The starting design was a 67-residue helical minibinder that sat against its target, a Sel1 repeat family protein from an unclassified Colwellia, mainly through its first two helices. The structures and binding outcomes described here were all predicted by computation, and none was measured.

Target sequence, possibly one domain of the protein: MQIKQVIIITIISSFLLSCKSTGSIRKSTNSLEVKEVTGITQYKKGNYKKAFYLLKEPAAWGYKGSQYVLAYMFLKGQYVEQSILLGMGWLGVAKEANVKEWNEEYKSFYSYATVQQKQNIDEIVNEYVKKYGLKSQHVTCQKSINTSSNRVDVKCHKYEGLSTLYEVDMVE

Starting binder sequence: QDAESLTKFYLHLLPFVDNPEEARRLLVAFQKNVPKDSPGYKENFERFKAAFAENPERIRAYSRARR

In silico complex, binder last:
Amino acid sequence: MQIKQVIIITIISSFLLSCKSTGSIRKSTNSLEVKEVTGITQYKKGNYKKAFYLLKEPAAWGYKGSQYVLAYMFLKGQYVEQSILLGMGWLGVAKEANVKEWNEEYKSFYSYATVQQKQNIDEIVNEYVKKYGLKSQHVTCQKSINTSSNRVDVKCHKYEGLSTLYEVDMVE
Amino acid sequence: QDAESLTKFYLHLLPFVDNPEEARRLLVAFQKNVPKDSPGYKENFERFKAAFAENPERIRAYSRARR
């Protein structure tokens, strides 16, 4: 998209030629966090069209909660045309966060795939990790023990860095 | 492509069905993507219909939460 290309070019040029790039980095991070929280809220309400448009950009920027919800939107066909392949791609990159339940869900769905389907899933997961994963999008995830529940909580943070915003695949 | 594998995948999605619109879309996706001449098609289709009828509590809870 032209706006995304302008943002990328402006960031690169500003770092090389200008000292006035700091504001755009803060706006981008804050707005992505708001989009994710709001998008997940809309998803829980069943407002799938609004949820998708709020979540697709944070998912592309490496936000794991957004990637997880997008996975199920494709697996179930919520607003988007149903796609096992795209859903498994998003679930595969989301599982980089090492949330136990997400890993178990991935393994379960994967176990029903044929050999050829597993190869196709592995290929798109590898692609999605390269485009939207922890390393390429400068995201780190940490585990902590929730003393109230004895469960392991996972918290992920995105930090500043040069990265590319890729479009989200659709069926067709 | 494998009709049995695809059927198992759709049946595995049943625990994640949360509302009637989602149930309808998943049923349509099953009908579109699983060949009608596949082994056990009728039985699996009835399993889908029964599963949707079995989850009215999710549907009611979901509708109230949207208010």

Along the binder's first helix, Phe9, Leu13 and Phe16 covered a largely hydrophobic patch formed by the target's Tyr72, Leu75, Ile84 and Phe109, while binder Lys8 and His12 lay against target Tyr112. The binder's Asp18, in the following loop, and Glu22, in the second helix, both formed salt bridges with target Lys76. Farther along, binder Lys32 paired with target Glu81. Each step was made from, and compared with, the best design up to that point, called the reference.

The first step put tryptophan in place of Glu22 and was predicted to destabilize the complex. The glutamate had paired with target Lys76 and hydrogen-bonded to target Gln78, whereas the variant could not be placed reliably. A bulky, uncharged ring probably suited this polar site poorly.

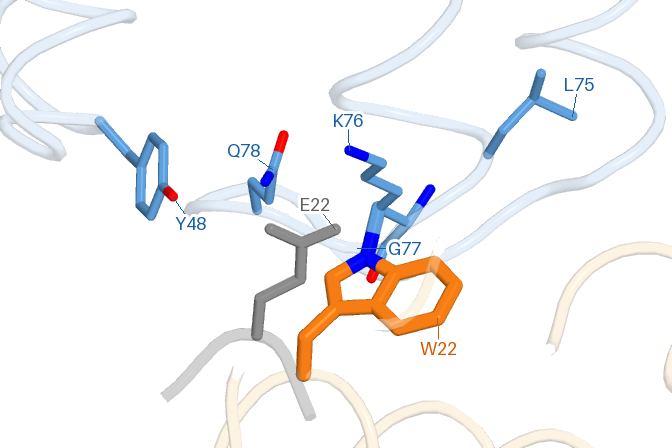
Tryptophan in place of binder Glu22 near target Lys76 and Gln78, with the old side chain in gray, the new one in orange and target residues in blue. Throughout, dashed lines are the polar contacts of just the one model drawn; the text goes by what most predictions agree on, which may be fewer bonds.

The next step combined lysine in place of Gln1, tyrosine in place of Phe9, valine in place of Glu22 and glutamate in place of Leu26, giving a poorer predicted binder. Its position on the target was uncertain. Gln1 and Leu26 had only grazed the target, but valine could not replace the salt bridge of Glu22, and tyrosine added a hydroxyl to a ring that had rested on target Ile84 and Phe109. The responsibility could not be assigned to any one substitution.

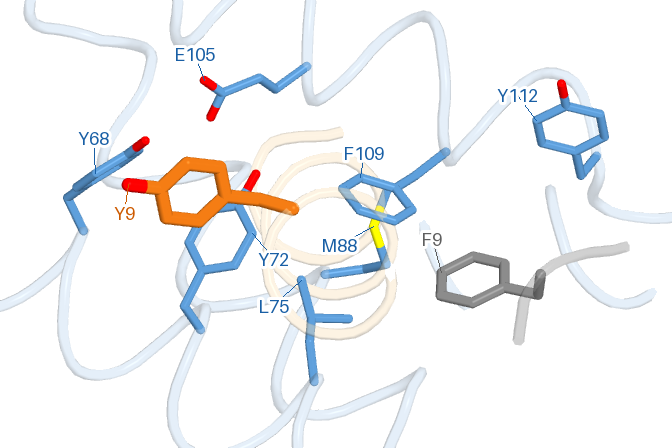
Tyrosine in place of binder Phe9, overlaid on the reference pose, with target Leu75, Met88, Phe109 and Tyr112.

Phenylalanine in place of Leu13, in the first helix, was predicted to destabilize the complex. Leucine had fitted against target Leu75 and Phe109, and no dependable binding mode emerged for the variant. Since both side chains are hydrophobic, the difficulty may have been size or shape.

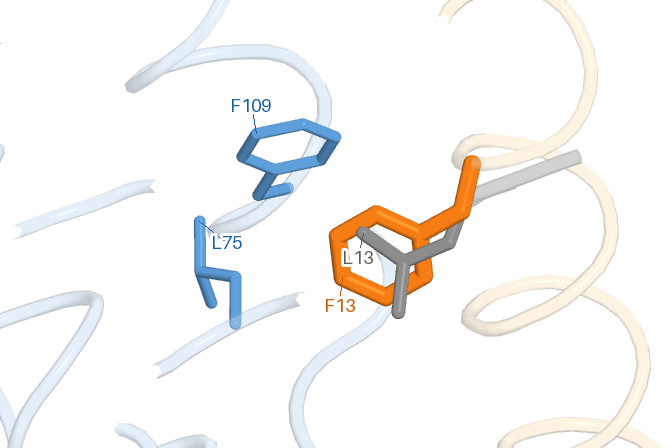
Phenylalanine in place of binder Leu13, beside target Leu75 and Phe109.

With glutamate in place of Arg66, predicted binding was essentially unchanged. Neither residue kept up any contact with the target from this position in the fourth helix, which probably explained why reversing the charge mattered so little. The substitution was not kept.

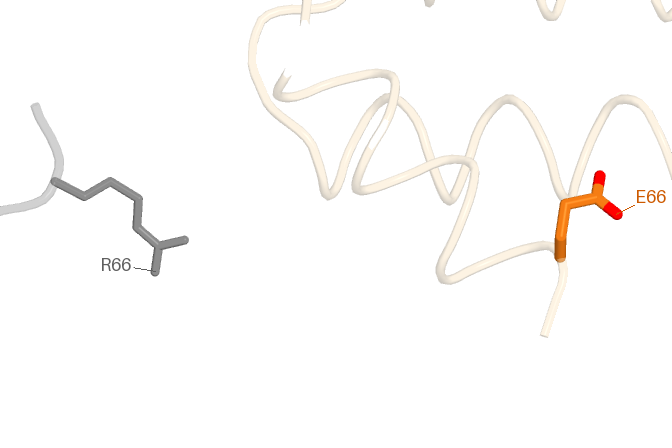
Glutamate in place of binder Arg66, with the old binder overlaid on the new pose and no target residue near enough to draw.

Tyrosine in place of Phe9, alanine in place of Leu13, threonine in place of Asn19 and arginine in place of Glu22 together made a poorer predicted binder. The new contacts could not be established. Asn19 had only brushed target Tyr48, but alanine removed much of a hydrophobic side chain, and arginine brought a positive charge to the position facing target Lys76. Either might have hurt, as might the tyrosine.

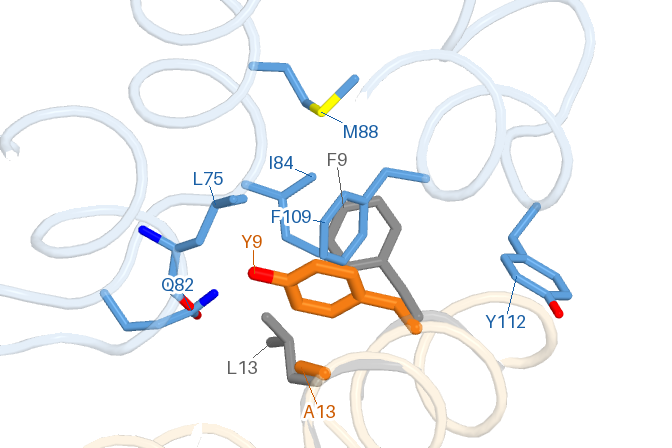
Tyrosine in place of binder Phe9 and alanine in place of Leu13, overlaid on the reference pose, with target Leu75, Ile84 and Phe109.

Threonine in place of Lys32, in the second helix, left predicted binding about where it was. A short, neutral side chain cannot form the salt bridge to target Glu81, so that pairing may have been dispensable. The variant's placement was uncertain, however, which weakened the inference. Lysine stayed in the reference.

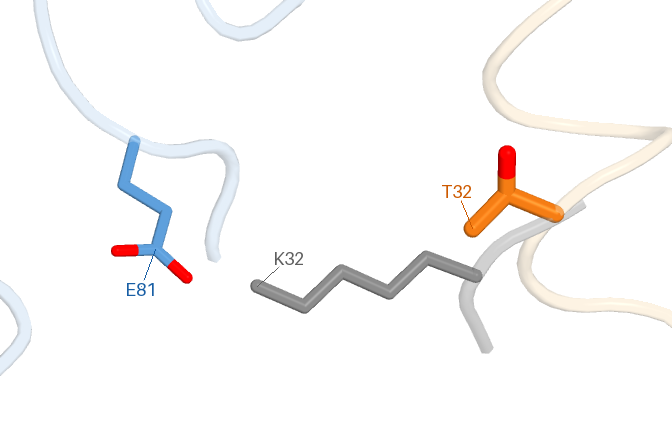
Threonine in place of binder Lys32, near target Glu81.

Arginine in place of Leu13 yielded a poorer predicted binder. The leucine's contacts with target Leu75 and Phe109 gave way to no clearly defined arrangement. Burying a charge against such residues is usually costly, and together with the phenylalanine result this suggested a site suited to a hydrophobic side chain of moderate size.

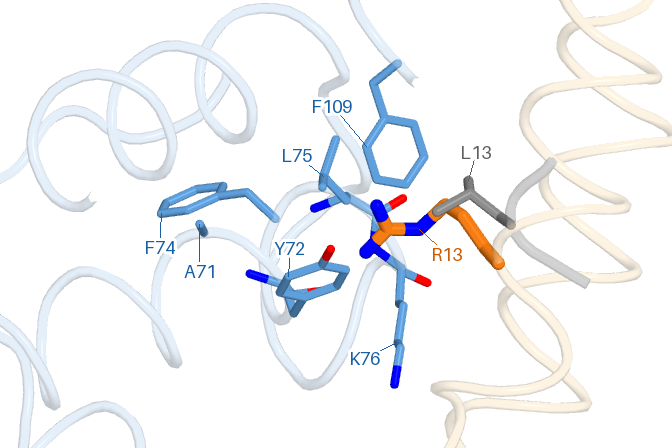
Arginine in place of binder Leu13, overlaid on the reference pose, with target Tyr72, Leu75, Lys76 and Phe109.

Another step introduced tryptophan in place of Phe9, phenylalanine in place of Arg25, lysine in place of Leu26 and aspartate in place of Lys32, and it was predicted to destabilize the complex. With no trustworthy model of the bound variant, only the old contacts offered clues. Tryptophan might have crowded target Ile84 and Phe109, lysine might have repelled target Lys76, and aspartate might have repelled target Glu81. Arg25 had made only glancing contact.

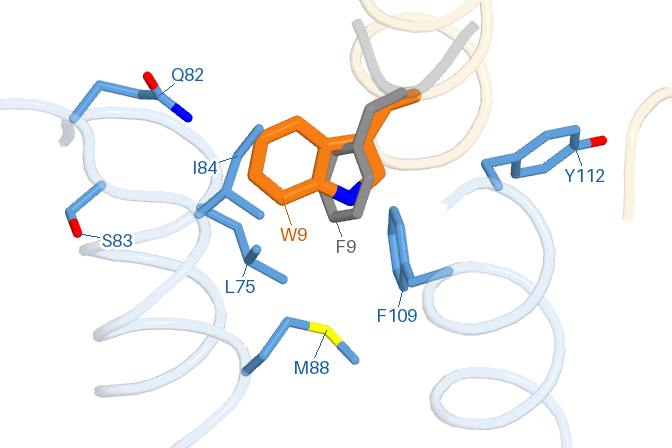
Tryptophan in place of binder Phe9, overlaid on the reference pose, with target Leu75, Ile84, Met88 and Phe109.

A variant with isoleucine in place of Leu6, valine in place of Phe9, glutamine in place of Leu13 and tyrosine in place of Phe16 was a poorer predicted binder. It had no well-determined position on the target. All three main hydrophobic residues of the first helix had become smaller or more polar, which plausibly weakened their packing, though their effects could not be separated. The starting design remained the reference.

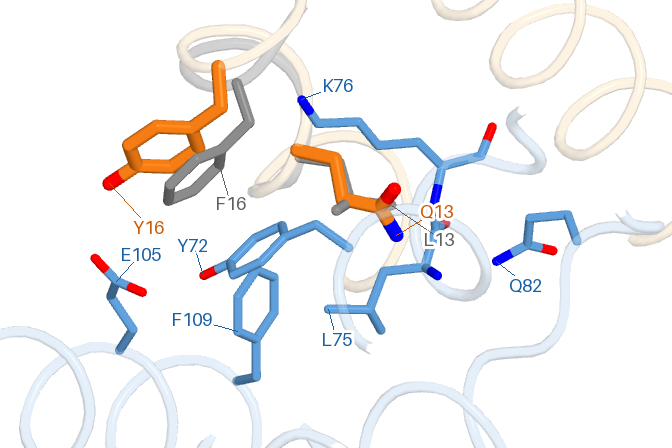
Tyrosine in place of binder Phe16 and glutamine in place of Leu13, overlaid on the reference pose, with target Tyr72, Leu75, Glu105 and Phe109.

Aspartate in place of Glu22 was predicted to stabilize the complex greatly. It kept both the salt bridge to target Lys76 and the hydrogen bond to target Gln78, so the contacts alone did not explain the size of the gain. One methylene shorter, aspartate may have held the same charge in position with less flexibility to lose. A preference for an acid also fitted the poorer variants carrying tryptophan, valine or arginine here. This design became the reference.

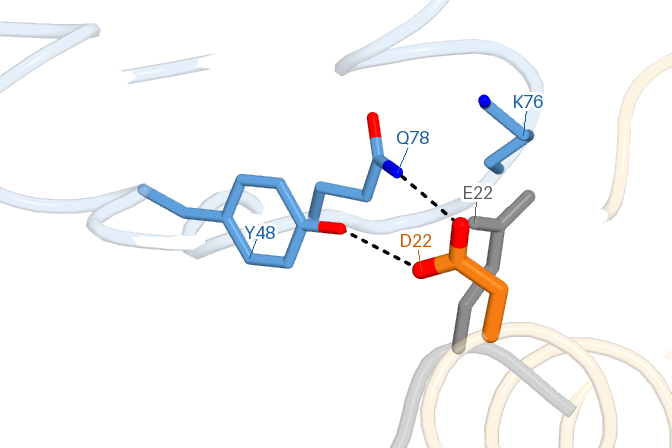
Aspartate in place of binder Glu22, with target Tyr48, Lys76 and Gln78.

Alanine in place of Val17, in the loop after the first helix, produced a far better predicted binder. Valine had made no lasting target contact, and alanine only brushed target Lys76, but neighboring binder Asp18 gained hydrogen bonds to target Tyr43 and Gln78. The smaller side chain may have let the loop settle more favorably. Elsewhere, the binder's Asp2 and His12 lost their packing against target Thr114 and Phe109, respectively, and its Tyr10 lost a hydrogen bond to target Gln82. Ala17 joined Asp22 in the reference.

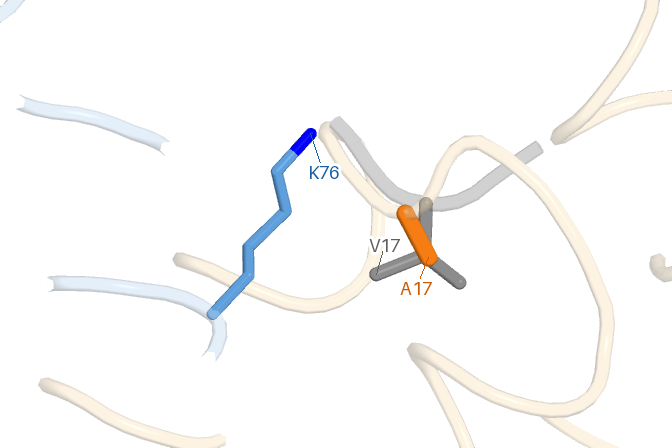
Alanine in place of binder Val17, near target Lys76.

Asparagine in place of Lys8 made little difference to predicted binding and was not retained. Both side chains leaned on target Tyr112. Binder Ser5 lost its hydrogen bonds to the target's Tyr112 backbone and Gln117, perhaps offset by new packing of binder Asp2 and Ser5 against target Thr114 and of binder Phe9 against target Met88.

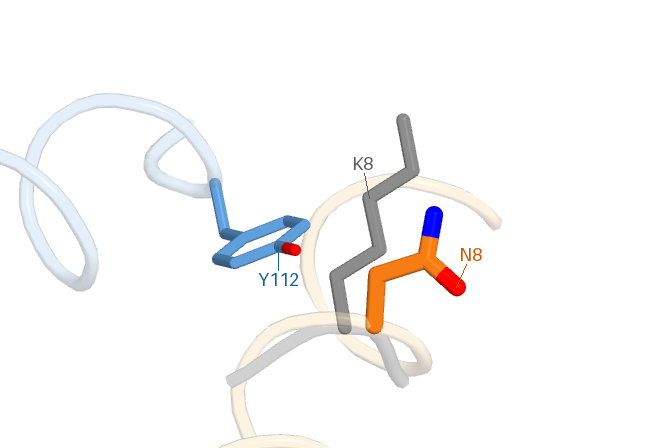
Asparagine in place of binder Lys8, beside target Tyr112.

Serine in place of Gln1 was predicted neither to stabilize nor to destabilize the complex appreciably, and the reference stood. The glutamine had just reached target Thr114, while serine made no persistent contact, so there was apparently little to lose at this end of the chain.

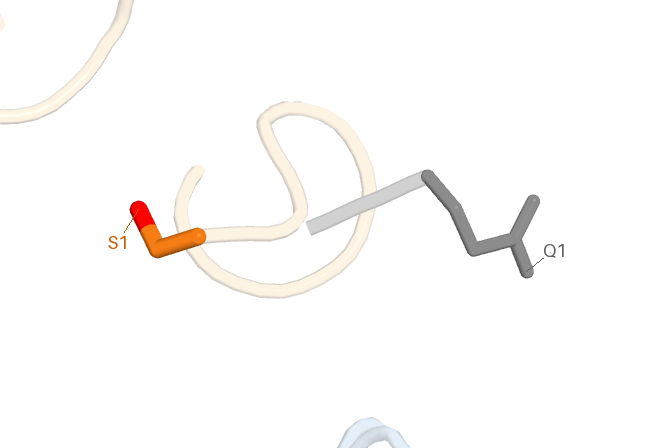
Serine in place of binder Gln1, with the old binder overlaid on the new pose and no target residue near enough to draw.

Glutamate in place of Asp18, threonine in place of Asn19, glutamate in place of Ser63 and alanine in place of Arg64 were together predicted to destabilize the complex. Asp18 had engaged target Tyr43, Lys76 and Gln78, and Asn19 had by now formed a hydrogen bond to target Tyr48. Neither replacement held a steady contact. Binder Tyr10 regained its bond to target Gln82 and binder Arg25 met target Gln78, evidently without compensating. Positions 63 and 64, in the fourth helix, stayed clear of the interface, making the loop the likelier cause, although it was not tested separately.

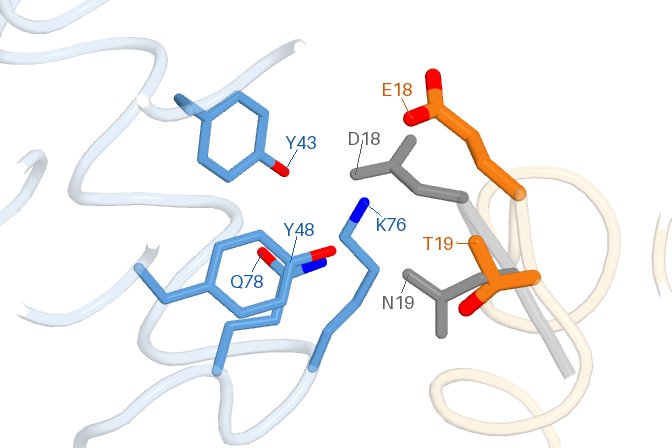
Glutamate in place of binder Asp18 and threonine in place of Asn19, with target Tyr43, Tyr48, Lys76 and Gln78.

Phenylalanine in place of Tyr10 gave a comparable predicted binder, leaving the reference as it was. The ring still rested on target Ile84 and also reached target Gln82, suggesting that the hydroxyl was unnecessary. The binder's Asp2 gained packing against target Thr114 and its Phe9 against target Leu75 and Met88, while its Ser5 lost its hydrogen bonds.

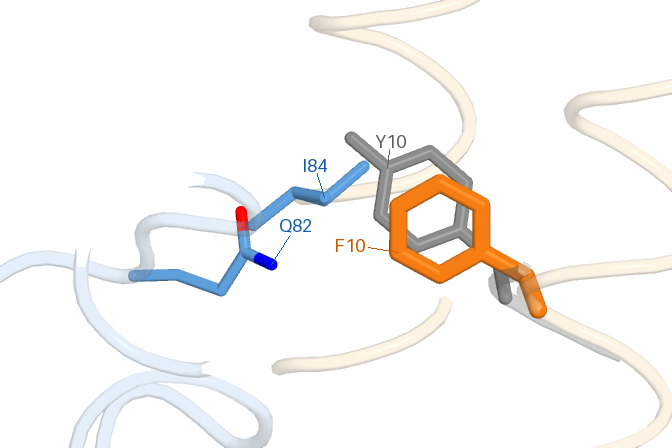
Phenylalanine in place of binder Tyr10, with target Gln82 and Ile84.

Asparagine in place of Lys8, phenylalanine in place of Tyr10, asparagine in place of His12 and histidine in place of Phe16 gave a better predicted binder, which became the reference. Asn8 and Phe10 preserved the contacts with target Tyr112 and Ile84. Where His12 had hydrogen-bonded to target Tyr112, Asn12 bonded to target Ser108 and lay against target Phe109 and Tyr112. His16 gave up target Phe109 but kept the packing against target Tyr72 and Glu105 and the backbone hydrogen bond to target Lys76.

Nearby, binder Asp2 and Leu6 came against target Thr114, binder Phe9 traded target Ala113 for Leu75, and binder Ser5 lost its hydrogen bonds. The substitutions at 8 and 10 had each been neutral alone, so the gain may have come from positions 12 and 16, where polar side chains could suit target Ser108 and Glu105, or from the combination.

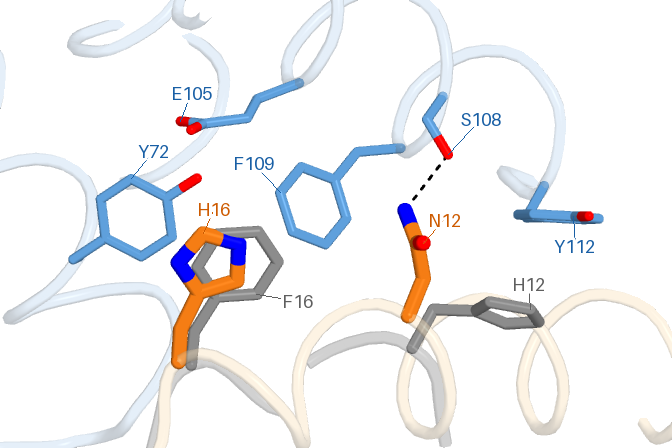
Histidine in place of binder Phe16 and asparagine in place of His12, with target Tyr72, Glu105, Ser108, Phe109 and Tyr112.

This design was the best overall, a far better predicted binder than the start, with a confidently modelled interface. It carried Asn8, Phe10, Asn12, His16, Ala17 and Asp22.

Final binder sequence: QDAESLTNFFLNLLPHADNPEDARRLLVAFQKNVPKDSPGYKENFERFKAAFAENPERIRAYSRARR

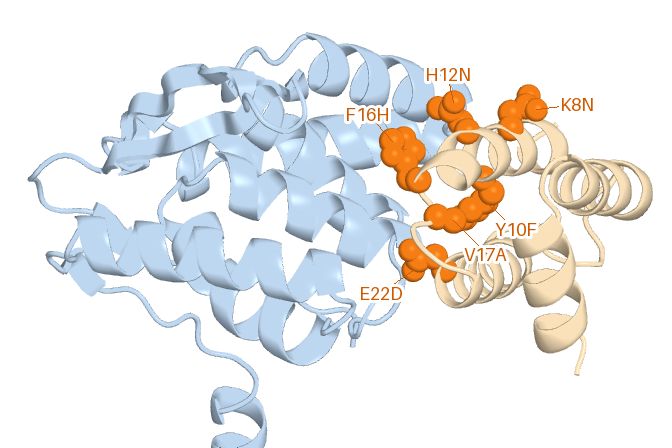
The whole final complex, with the target in pale blue, the binder in pale orange and side chains that differ from the start as orange spheres.

The predictions favored a binder with a hydrophobic center on its first helix: phenylalanine at 9 and leucine at 13 over target Leu75 and Phe109, with an aromatic ring at 10 against target Ile84. Phenylalanine and arginine at 13 were each disfavored. So was every variant that altered Phe9, though always alongside other substitutions. Around this center, the binder's Asn8, Asn12 and His16 were favored as a set with Phe10, while the substitutions tried singly at 1, 32 and 66 made little difference.

Around target Lys76 and Gln78, the predictions favored short side chains and negative charge. Aspartate at binder position 22 and alanine at 17 brought the largest predicted gains, and the loop's Asp18 and Asn19 appeared worth preserving. On this evidence, the things to avoid were extra bulk or charge in the hydrophobic center, loss of the loop's polar contacts, and loss of the acid at 22.